Binding an exposed strand on a bacterial DUF5615 domain-containing protein

An exposed beta strand poses a mixed chemical problem. Its backbone offers hydrogen bonds that demand precise geometry, while its side chains alternate between two faces that may need quite different partners. In our target, a bacterial DUF5615 domain-containing protein, isoleucines alternate with arginines along such a strand, and a nearby loop mixes greasy residues with acidic ones.

The target sequence is MKVQNLRFLTDENISPKVTFFLRQQGIDVLDAKEEMWQGKADKYLMEQSYLDNRFILTHDSDFGKLAIYEGQKYHGIVYLRLRNVKFHNVIKVLEKLLPIEFDSLSRTLIVVEDARIRIRQPSEEDSG

The starting minibinder, 64 residues long, is NKELIKRREKILRRFLSEELFKKIKYEKIIKGNNIYLIFEKNGYIYKHSVDDDDWIDIEFRPAQ

Computed backbone of the complex, before any changes:
């Protein structure tokens, strides 16, 4: 399974051009702006993404904090921690992320930096 | 720790899958308590490791 096989929810801070790029790759993307969810709390977006089995794509560190420190239920999070948040750089980074293969991606936090990706998965004992 | 290196390698192999290892040329480096799996794909070099919190860490740079 590849990252590009995931379904996404892009939060309000993700450029519409990034959402369009993902959809051109054949990816199922729900856009919080298109749903008129601007101004909704991060917890609301996490709840919607969990119920609909979508990874949140965000520039906001607060989703990871809700997941890890507050125990909010989540399906998955891609946190873009980039110095350059212009859409062309985000797309360049996503092109490196999307083809990455995994056996399973649920309850996974992916932190994407300019030259590094960090991934937190459930432990192997959780799967057995 | 040899047990820590074994645990980290197990995490990386679960993450990267056995099928990937059959398809791709990779280098394995052990340095201190860390193990690194390194391969080139699509013009980039990817270096995979596991940190102290069992997070998978993937550094990437252009192959040139």
């Amino acid at each position: 399974m590849k990252v590009q096989n995931l379904r996404f929810l892009t939060d309000e801070n993700i450029s519409p051009k990034v959402t369009f790029f993902l959809r051109q790759q054949g990816i199922d993307v729900l856009d919080a702006k298109e749903e008129m969810w601007q101004g909704k709390a991060d917890k609301y977006l996490m709840e919607q993404s969990y119920l609909d089995n979508r990874f949140i794509l965000t520039h906001d560190s607060d989703f990871g904090k809700l997941a890890i420190y507050e125990g909010q239920k989540y399906h998955g999070i891609v946190y873009l921690r980039l110095r350059n948040v212009k859409f062309h750089n985000v797309i360049k980074v996503l092109e490196k992320l999307l083809p990455i293969e995994f056996d399973s991606l649920s309850r996974t936090l992916i932190v994407v930096e300019d030259a590094r990706i960090r991934i937190r998965q459930p432990s192997e004992e959780d799967s057995g | 720790n040899k047990e820590l290196i074994k645990r980290r390698e197990k995490i990386l192999r679960r993450f990267l899958s056995e099928e990937l290892f059959k398809k791709i040329k990779y280098e394995k480096i052990i340095k201190g308590n860390n193990i690194y799996l390194i391969f080139e794909k699509n013009g980039y070099i990817y270096k995979h490791s596991v940190d102290d919190d069992d997070w998978i860490d993937i550094e990437f740079r252009p192959a040139q």

All structures and outcomes here come from computation, and none from experiment.

In the starting model, the binder's fourth strand pairs with the target's strand, with backbone hydrogen bonds from binder Ile56, Ile58 and Phe60 to target Ile119, Ile117 and Ala115, respectively. Binder Trp55 lies across the target's sheet, and Phe15 reaches from the binder's first helix to target Phe102. We compare each variant with the reference, the best design so far. Edits are always in the binder, and residues numbered above 64 are always the target's.

We begin with K41Y+D57W. Lys41, on the second strand, grazes target Pro99 and Glu101, while Asp57, on the fourth, forms a salt bridge with target Arg116. When these edits enter the reference, predicted binding declines. The model cannot place the binder reliably, so there are no new contacts to read, and neither aromatic residue can be singled out.

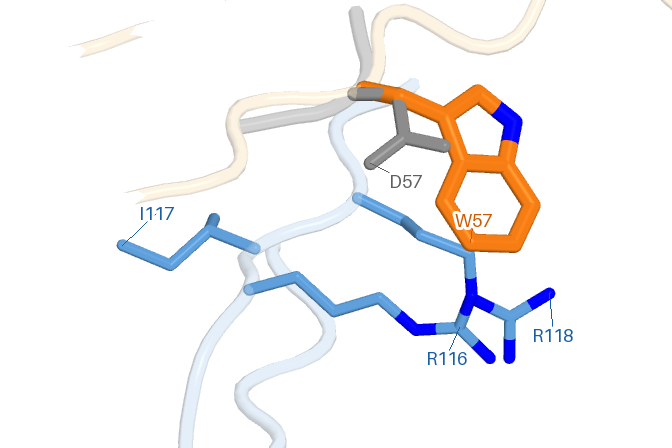
D57W is shown with the old side chain in gray, the new one in orange, and target Arg116, Ile117 and Arg118 in blue. Only one of the repeated predictions is pictured each time, with dashes for its possible hydrogen bonds; some don't hold up in repeat predictions, and the text doesn't count them.

K10Y replaces a lysine on the first helix that forms a salt bridge with target Glu124. The predicted outcome is a wash, and the reference stays. Tyr10 finds no lasting partner, while binder Ser17 settles against target Asp103. The salt bridge seems to be worth little, as is common for ion pairs exposed to water.

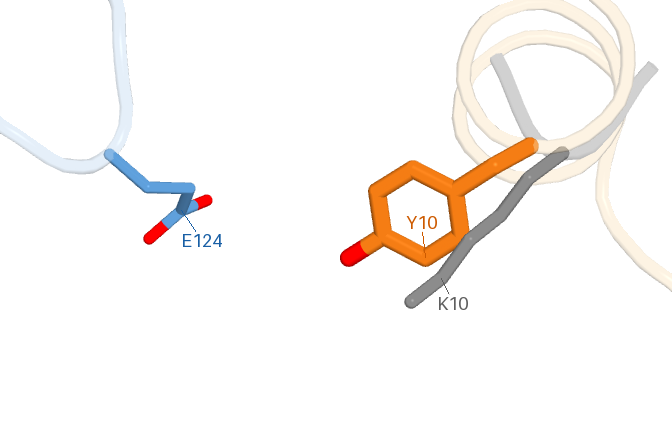
K10Y is shown near target Glu124.

I58M alters a fourth-strand residue that meets target Ile117 through both backbone and side chain. Computed binding after this edit is worse than that of the reference. No dependable bound arrangement emerges. Isoleucine branches at its beta carbon and favors an extended backbone, so flexible methionine may support the paired strand less well.

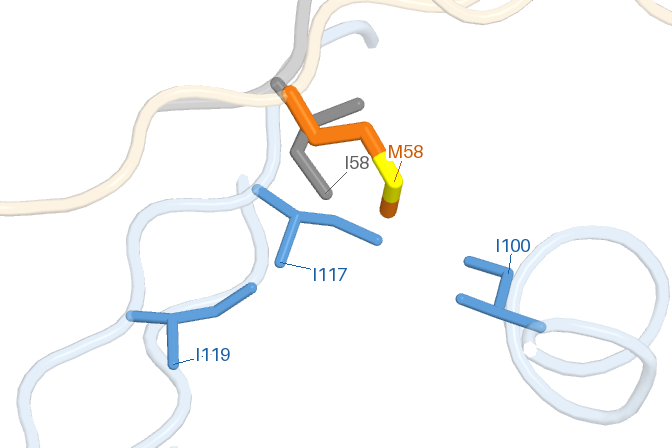
I58M is shown among target Ile100, Ile117 and Ile119.

K23E+Y46F reverses a charge on the second helix, where Lys23 has no regular target partner, and removes the hydroxyl from third-strand Tyr46, which brushes target Lys96. With these edits, the binder is predicted to hold the target less firmly. Its placement becomes uncertain, leaving no contacts to explain the loss.

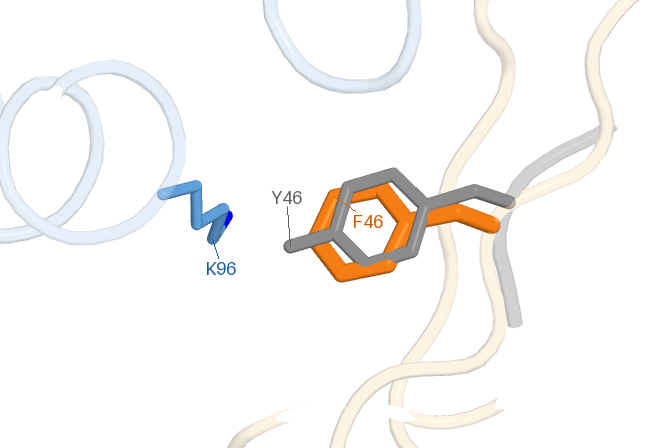
Y46F is shown beside target Lys96.

S17G removes the side chain of a residue in the loop after the first helix, where serine only skims target Asp103. Against the reference, this edit greatly raises predicted affinity, and it is carried forward. Gly17 itself still only skims Asp103, but binder Phe15 now reaches target Leu105, and binder Leu20 meets target Glu101. Binder Lys41 also comes near the like charge of target Lys2. Glycine allows backbone angles that other residues resist, which may let its neighbors seat more closely.

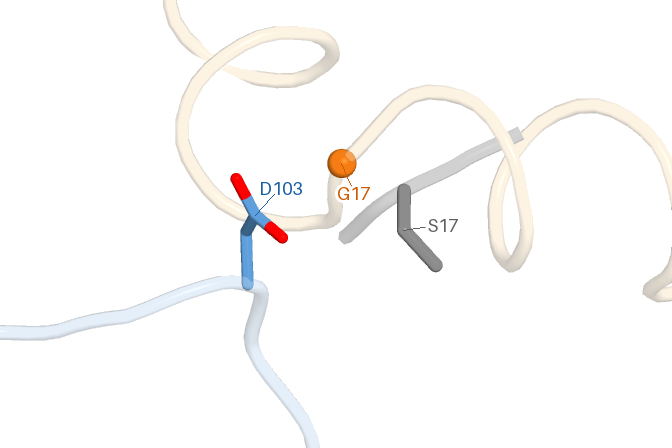
S17G is shown beside target Asp103.

F15N+G17N changes that glycine near Asp103 together with Phe15, which nestles against target Phe102, Leu105 and Ile119 and shares a backbone hydrogen bond with Asp103. By prediction, this is probably a far worse binder. Asn15 keeps the backbone bond but trades the hydrophobic cluster for target Gln121, and Asn17 hydrogen bonds to target Glu101 and touches Phe102. Losing the aromatic ring is a plausible cause, although losing the glycine may also matter.

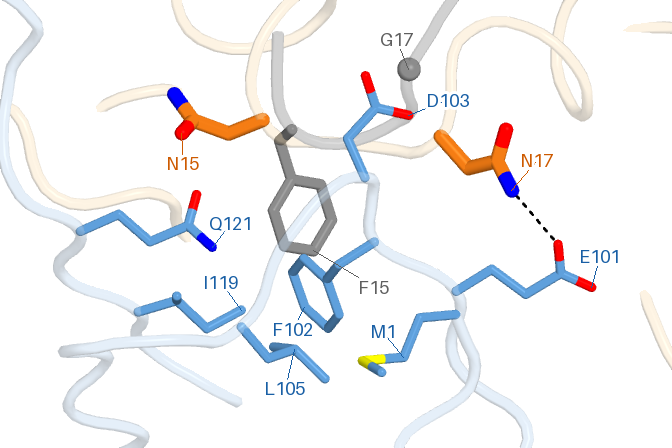
F15N+G17N is shown with target residues including Glu101, Phe102, Asp103, Leu105, Ile119 and Gln121.

R14V+L16P edits the end of the first helix. Arg14 lightly contacts target Asp103, Pro122 and Glu124, and Leu16 grazes target Glu101 through Asp103. When the pair is introduced, modelled binding declines sharply. The binder shifts: Val14 meets target Phe102, Pro16 has no stable partner, and Phe15 moves to target Ile100, giving up Phe102, Leu105 and its bond to Asp103. Proline lacks an amide hydrogen and may distort the helix that presents Phe15.

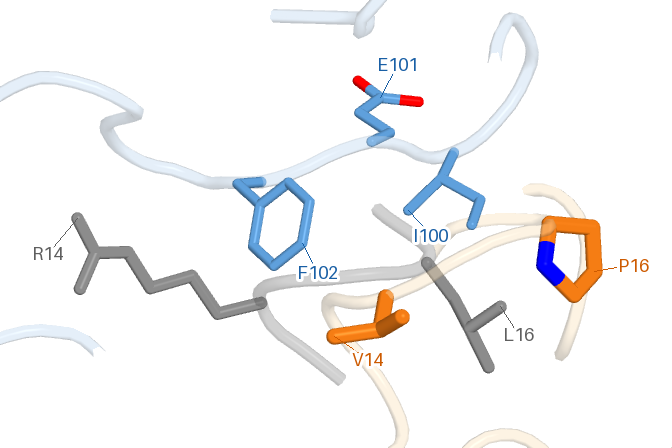
R14V+L16P is shown near target Ile100, Glu101 and Phe102, with the old binder laid onto the new pose.

I11R+D57W puts a charge at first-helix Ile11, which has no persistent target contact, and a large ring at Asp57, the salt-bridge partner of target Arg116. The predicted outcome is a large loss. The complex cannot be modelled with confidence. Both variants containing Trp57 behave this way, which casts suspicion on its bulk, though neither tests it alone.

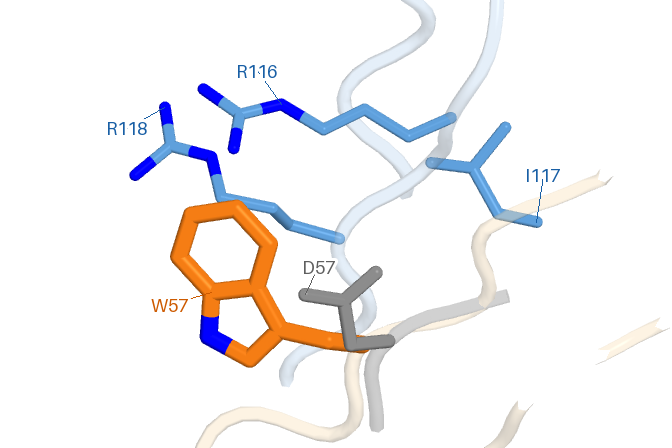
D57W is shown against target Arg116, Ile117 and Arg118.

W55F+I58T shrinks two fourth-strand residues. Trp55 covers target Val111 and Arg118 through Arg120, while Ile58 rests on target Ile100 and bonds to the backbone of Ile117. Predicted binding afterward is worse than that of the reference. Phe55 retains only Arg120, and Thr58 keeps the backbone bond but leans on Ile117 in place of Ile100. Reduced nonpolar contact at either position could be responsible.

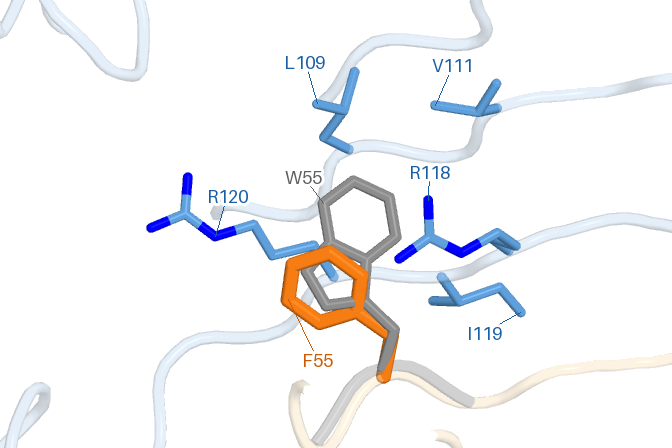
W55F is shown over target Leu109, Val111, Arg118, Ile119 and Arg120.

Y46Q+D57V replaces Tyr46, which now touches target Ile100 and hydrogen bonds to the backbone of Lys96, and Asp57, still paired with target Arg116. With these edits, the binder is expected to hold the target more firmly, and it becomes the reference. Gln46 makes no lasting contact, Val57 lies against Arg116, and binder Phe60 trades target Lys96 for Ile100. Binder Lys41 no longer sits near target Lys2. Valine favors strands and can lie along the aliphatic part of arginine, which may repay the lost salt bridge, but the credit belongs to the pair.

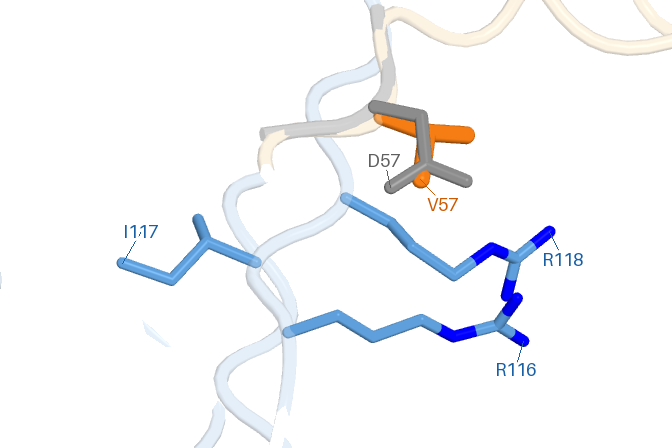
D57V is shown beside target Arg116, Ile117 and Arg118.

I35V trims a methyl group from a second-strand residue that does not engage the target. This keeps predicted affinity at baseline, and the edit is not retained. Val35 is equally uninvolved and presumably serves the binder's sheet about as well.

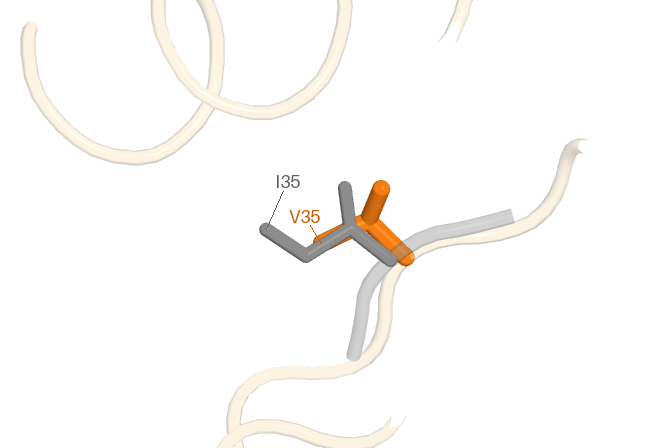
I35V is shown with no target residue close enough to draw.

I56F enlarges the fourth-strand residue whose backbone bonds to target Ile119. The computed verdict is that this is probably a much poorer binder. Phe56 keeps the bond and adds side-chain contact with Ile119, but binder Lys41 loses a salt bridge to target Glu101, and binder Arg14 loses a hydrogen bond to the backbone of target Pro122. The ring may act as a wedge, gaining local contact at the expense of the wider fit.

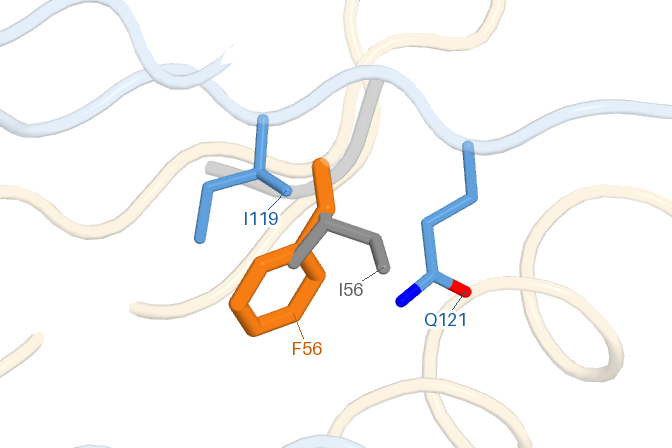
I56F is shown next to target Ile119 and Gln121.

G17H+I56M changes the loop glycine that skims target Asp103 and the isoleucine paired with target Ile119. When both enter the reference, predicted binding declines. His17 remains marginal, and Met56 keeps the backbone bond while pressing on Ile119, but binder Leu20 and Lys41 no longer rest against target Glu101. The resemblance to Phe56 suggests that longer side chains fit poorly here, although histidine may also restrict the loop.

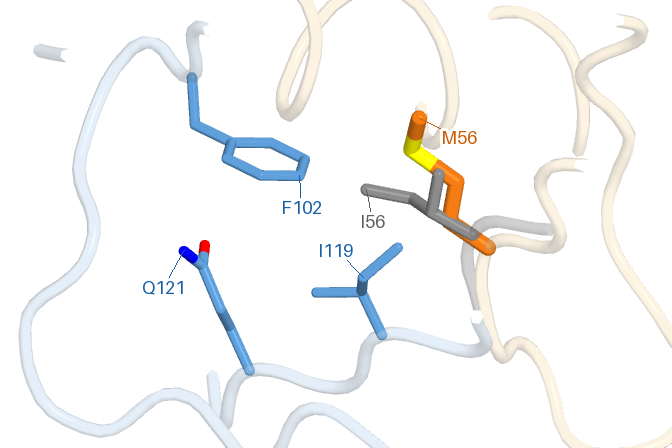
I56M is shown with target Phe102, Ile119 and Gln121.

L16F+I58T alters Leu16, at the fringe of target Glu101 through Asp103, and Ile58, which contacts target Ile100 and pairs with Ile117. Relative to the reference, the computed outcome is a loss. Phe16 stays at the fringe, Thr58 keeps its backbone bond but loses Ile100, and binder Leu20 leaves Glu101. Threonine preserves beta branching but may be too small and polar for this patch.

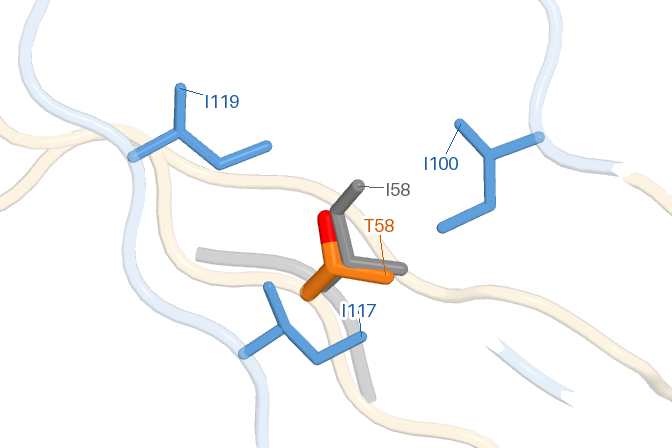
I58T is shown among target Ile100, Ile117 and Ile119.

L16F+W55F combines the same peripheral edit with a smaller ring at Trp55, which now spans target Leu109, Val111 and Arg118 through Arg120. Predicted binding is on par with that of the reference, which stays. Phe16 remains peripheral, and Phe55 keeps every partner except Val111. Since these edits are tolerated together, I58T becomes the likelier cause of the losses seen when it accompanies either one.

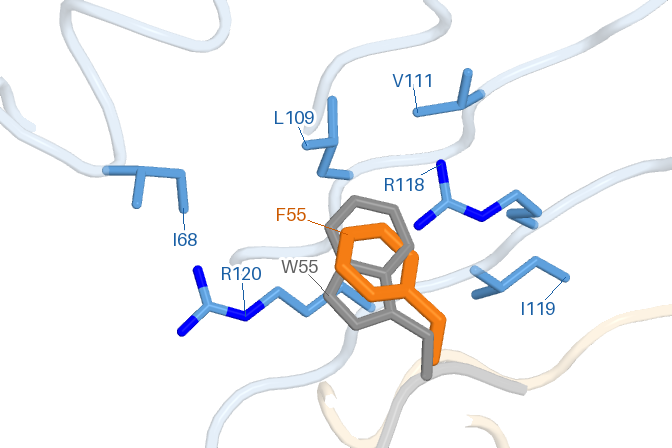
W55F is shown with target Ile68, Leu109, Val111, Arg118, Ile119 and Arg120.

D54G+F60P edits both ends of the fourth strand. Asp54 has no regular target partner, and Phe60 lies against target Ile100 and Ile117. With these edits, the binder is predicted to grip the target more firmly, and both are kept. Gly54 stays out of contact, while Pro60 touches target Lys96 and Ile117. Binder Asn42 gains a hydrogen bond to the backbone of target Pro99, and binder Tyr44 leans on Pro99 and bonds to the backbone of target Glu95. Compact proline may let these residues approach, though added freedom at Gly54 could contribute.

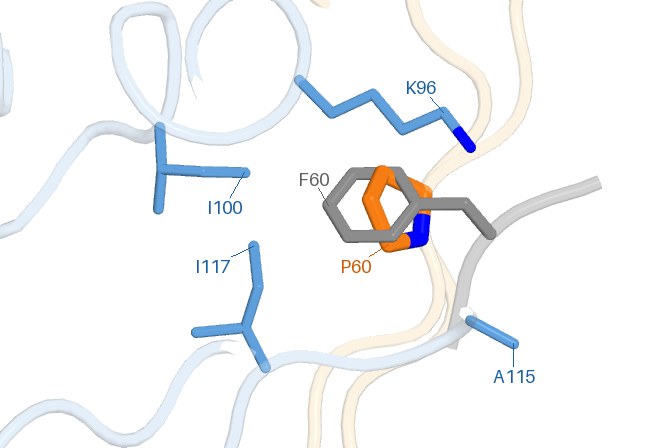
F60P is shown with target Lys96, Ile100, Ala115 and Ile117.

The best design overall carries S17G+Y46Q+D54G+D57V+F60P. It is predicted to bind far better than the start, and its interface is modelled with confidence.

Its sequence is NKELIKRREKILRRFLGEELFKKIKYEKIIKGNNIYLIFEKNGYIQKHSVDDDGWIVIEPRPAQ

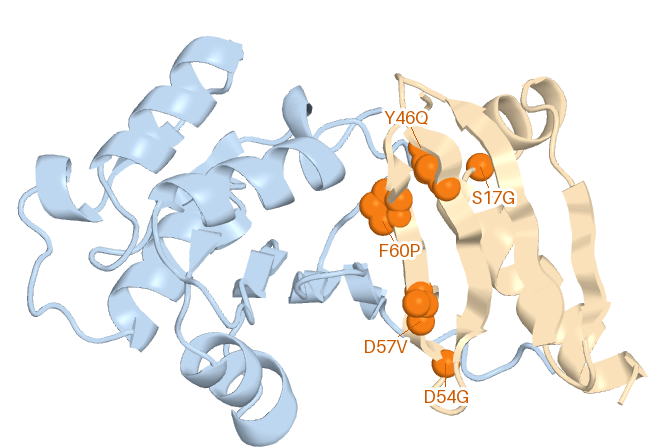
The final complex is shown with the target in pale blue, the binder in pale orange, and side chains that differ from the start as orange spheres.

For this target, the predictions favor a paired strand supported by nonpolar contacts. Binder positions 56 and 58 bond to the backbone of target Ile119 and Ile117, and isoleucine fares best at both among the residues tried. Position 55 suits an aromatic ring across the target's sheet, and position 57 accepts a small beta-branched side chain against Arg116. At the target's loop, the models favor binder Phe15 against Phe102 and Leu105, with glycine at position 17. Proline at 60 is favored together with glycine at 54. Around this core, binder Lys41 and Asp51 form salt bridges with target Glu101 and Arg118, while binder Asn42 and Tyr44 hydrogen bond to the target's backbone.

The predictions argue most directly against phenylalanine at binder position 56 and methionine at 58. On the weaker evidence of paired edits, they also discourage a polar residue at 15, proline at 16, methionine at 56, tryptophan at 57 and threonine at 58. Overall, they favor side chains that let the binder meet the target's strand and its loop at the same time.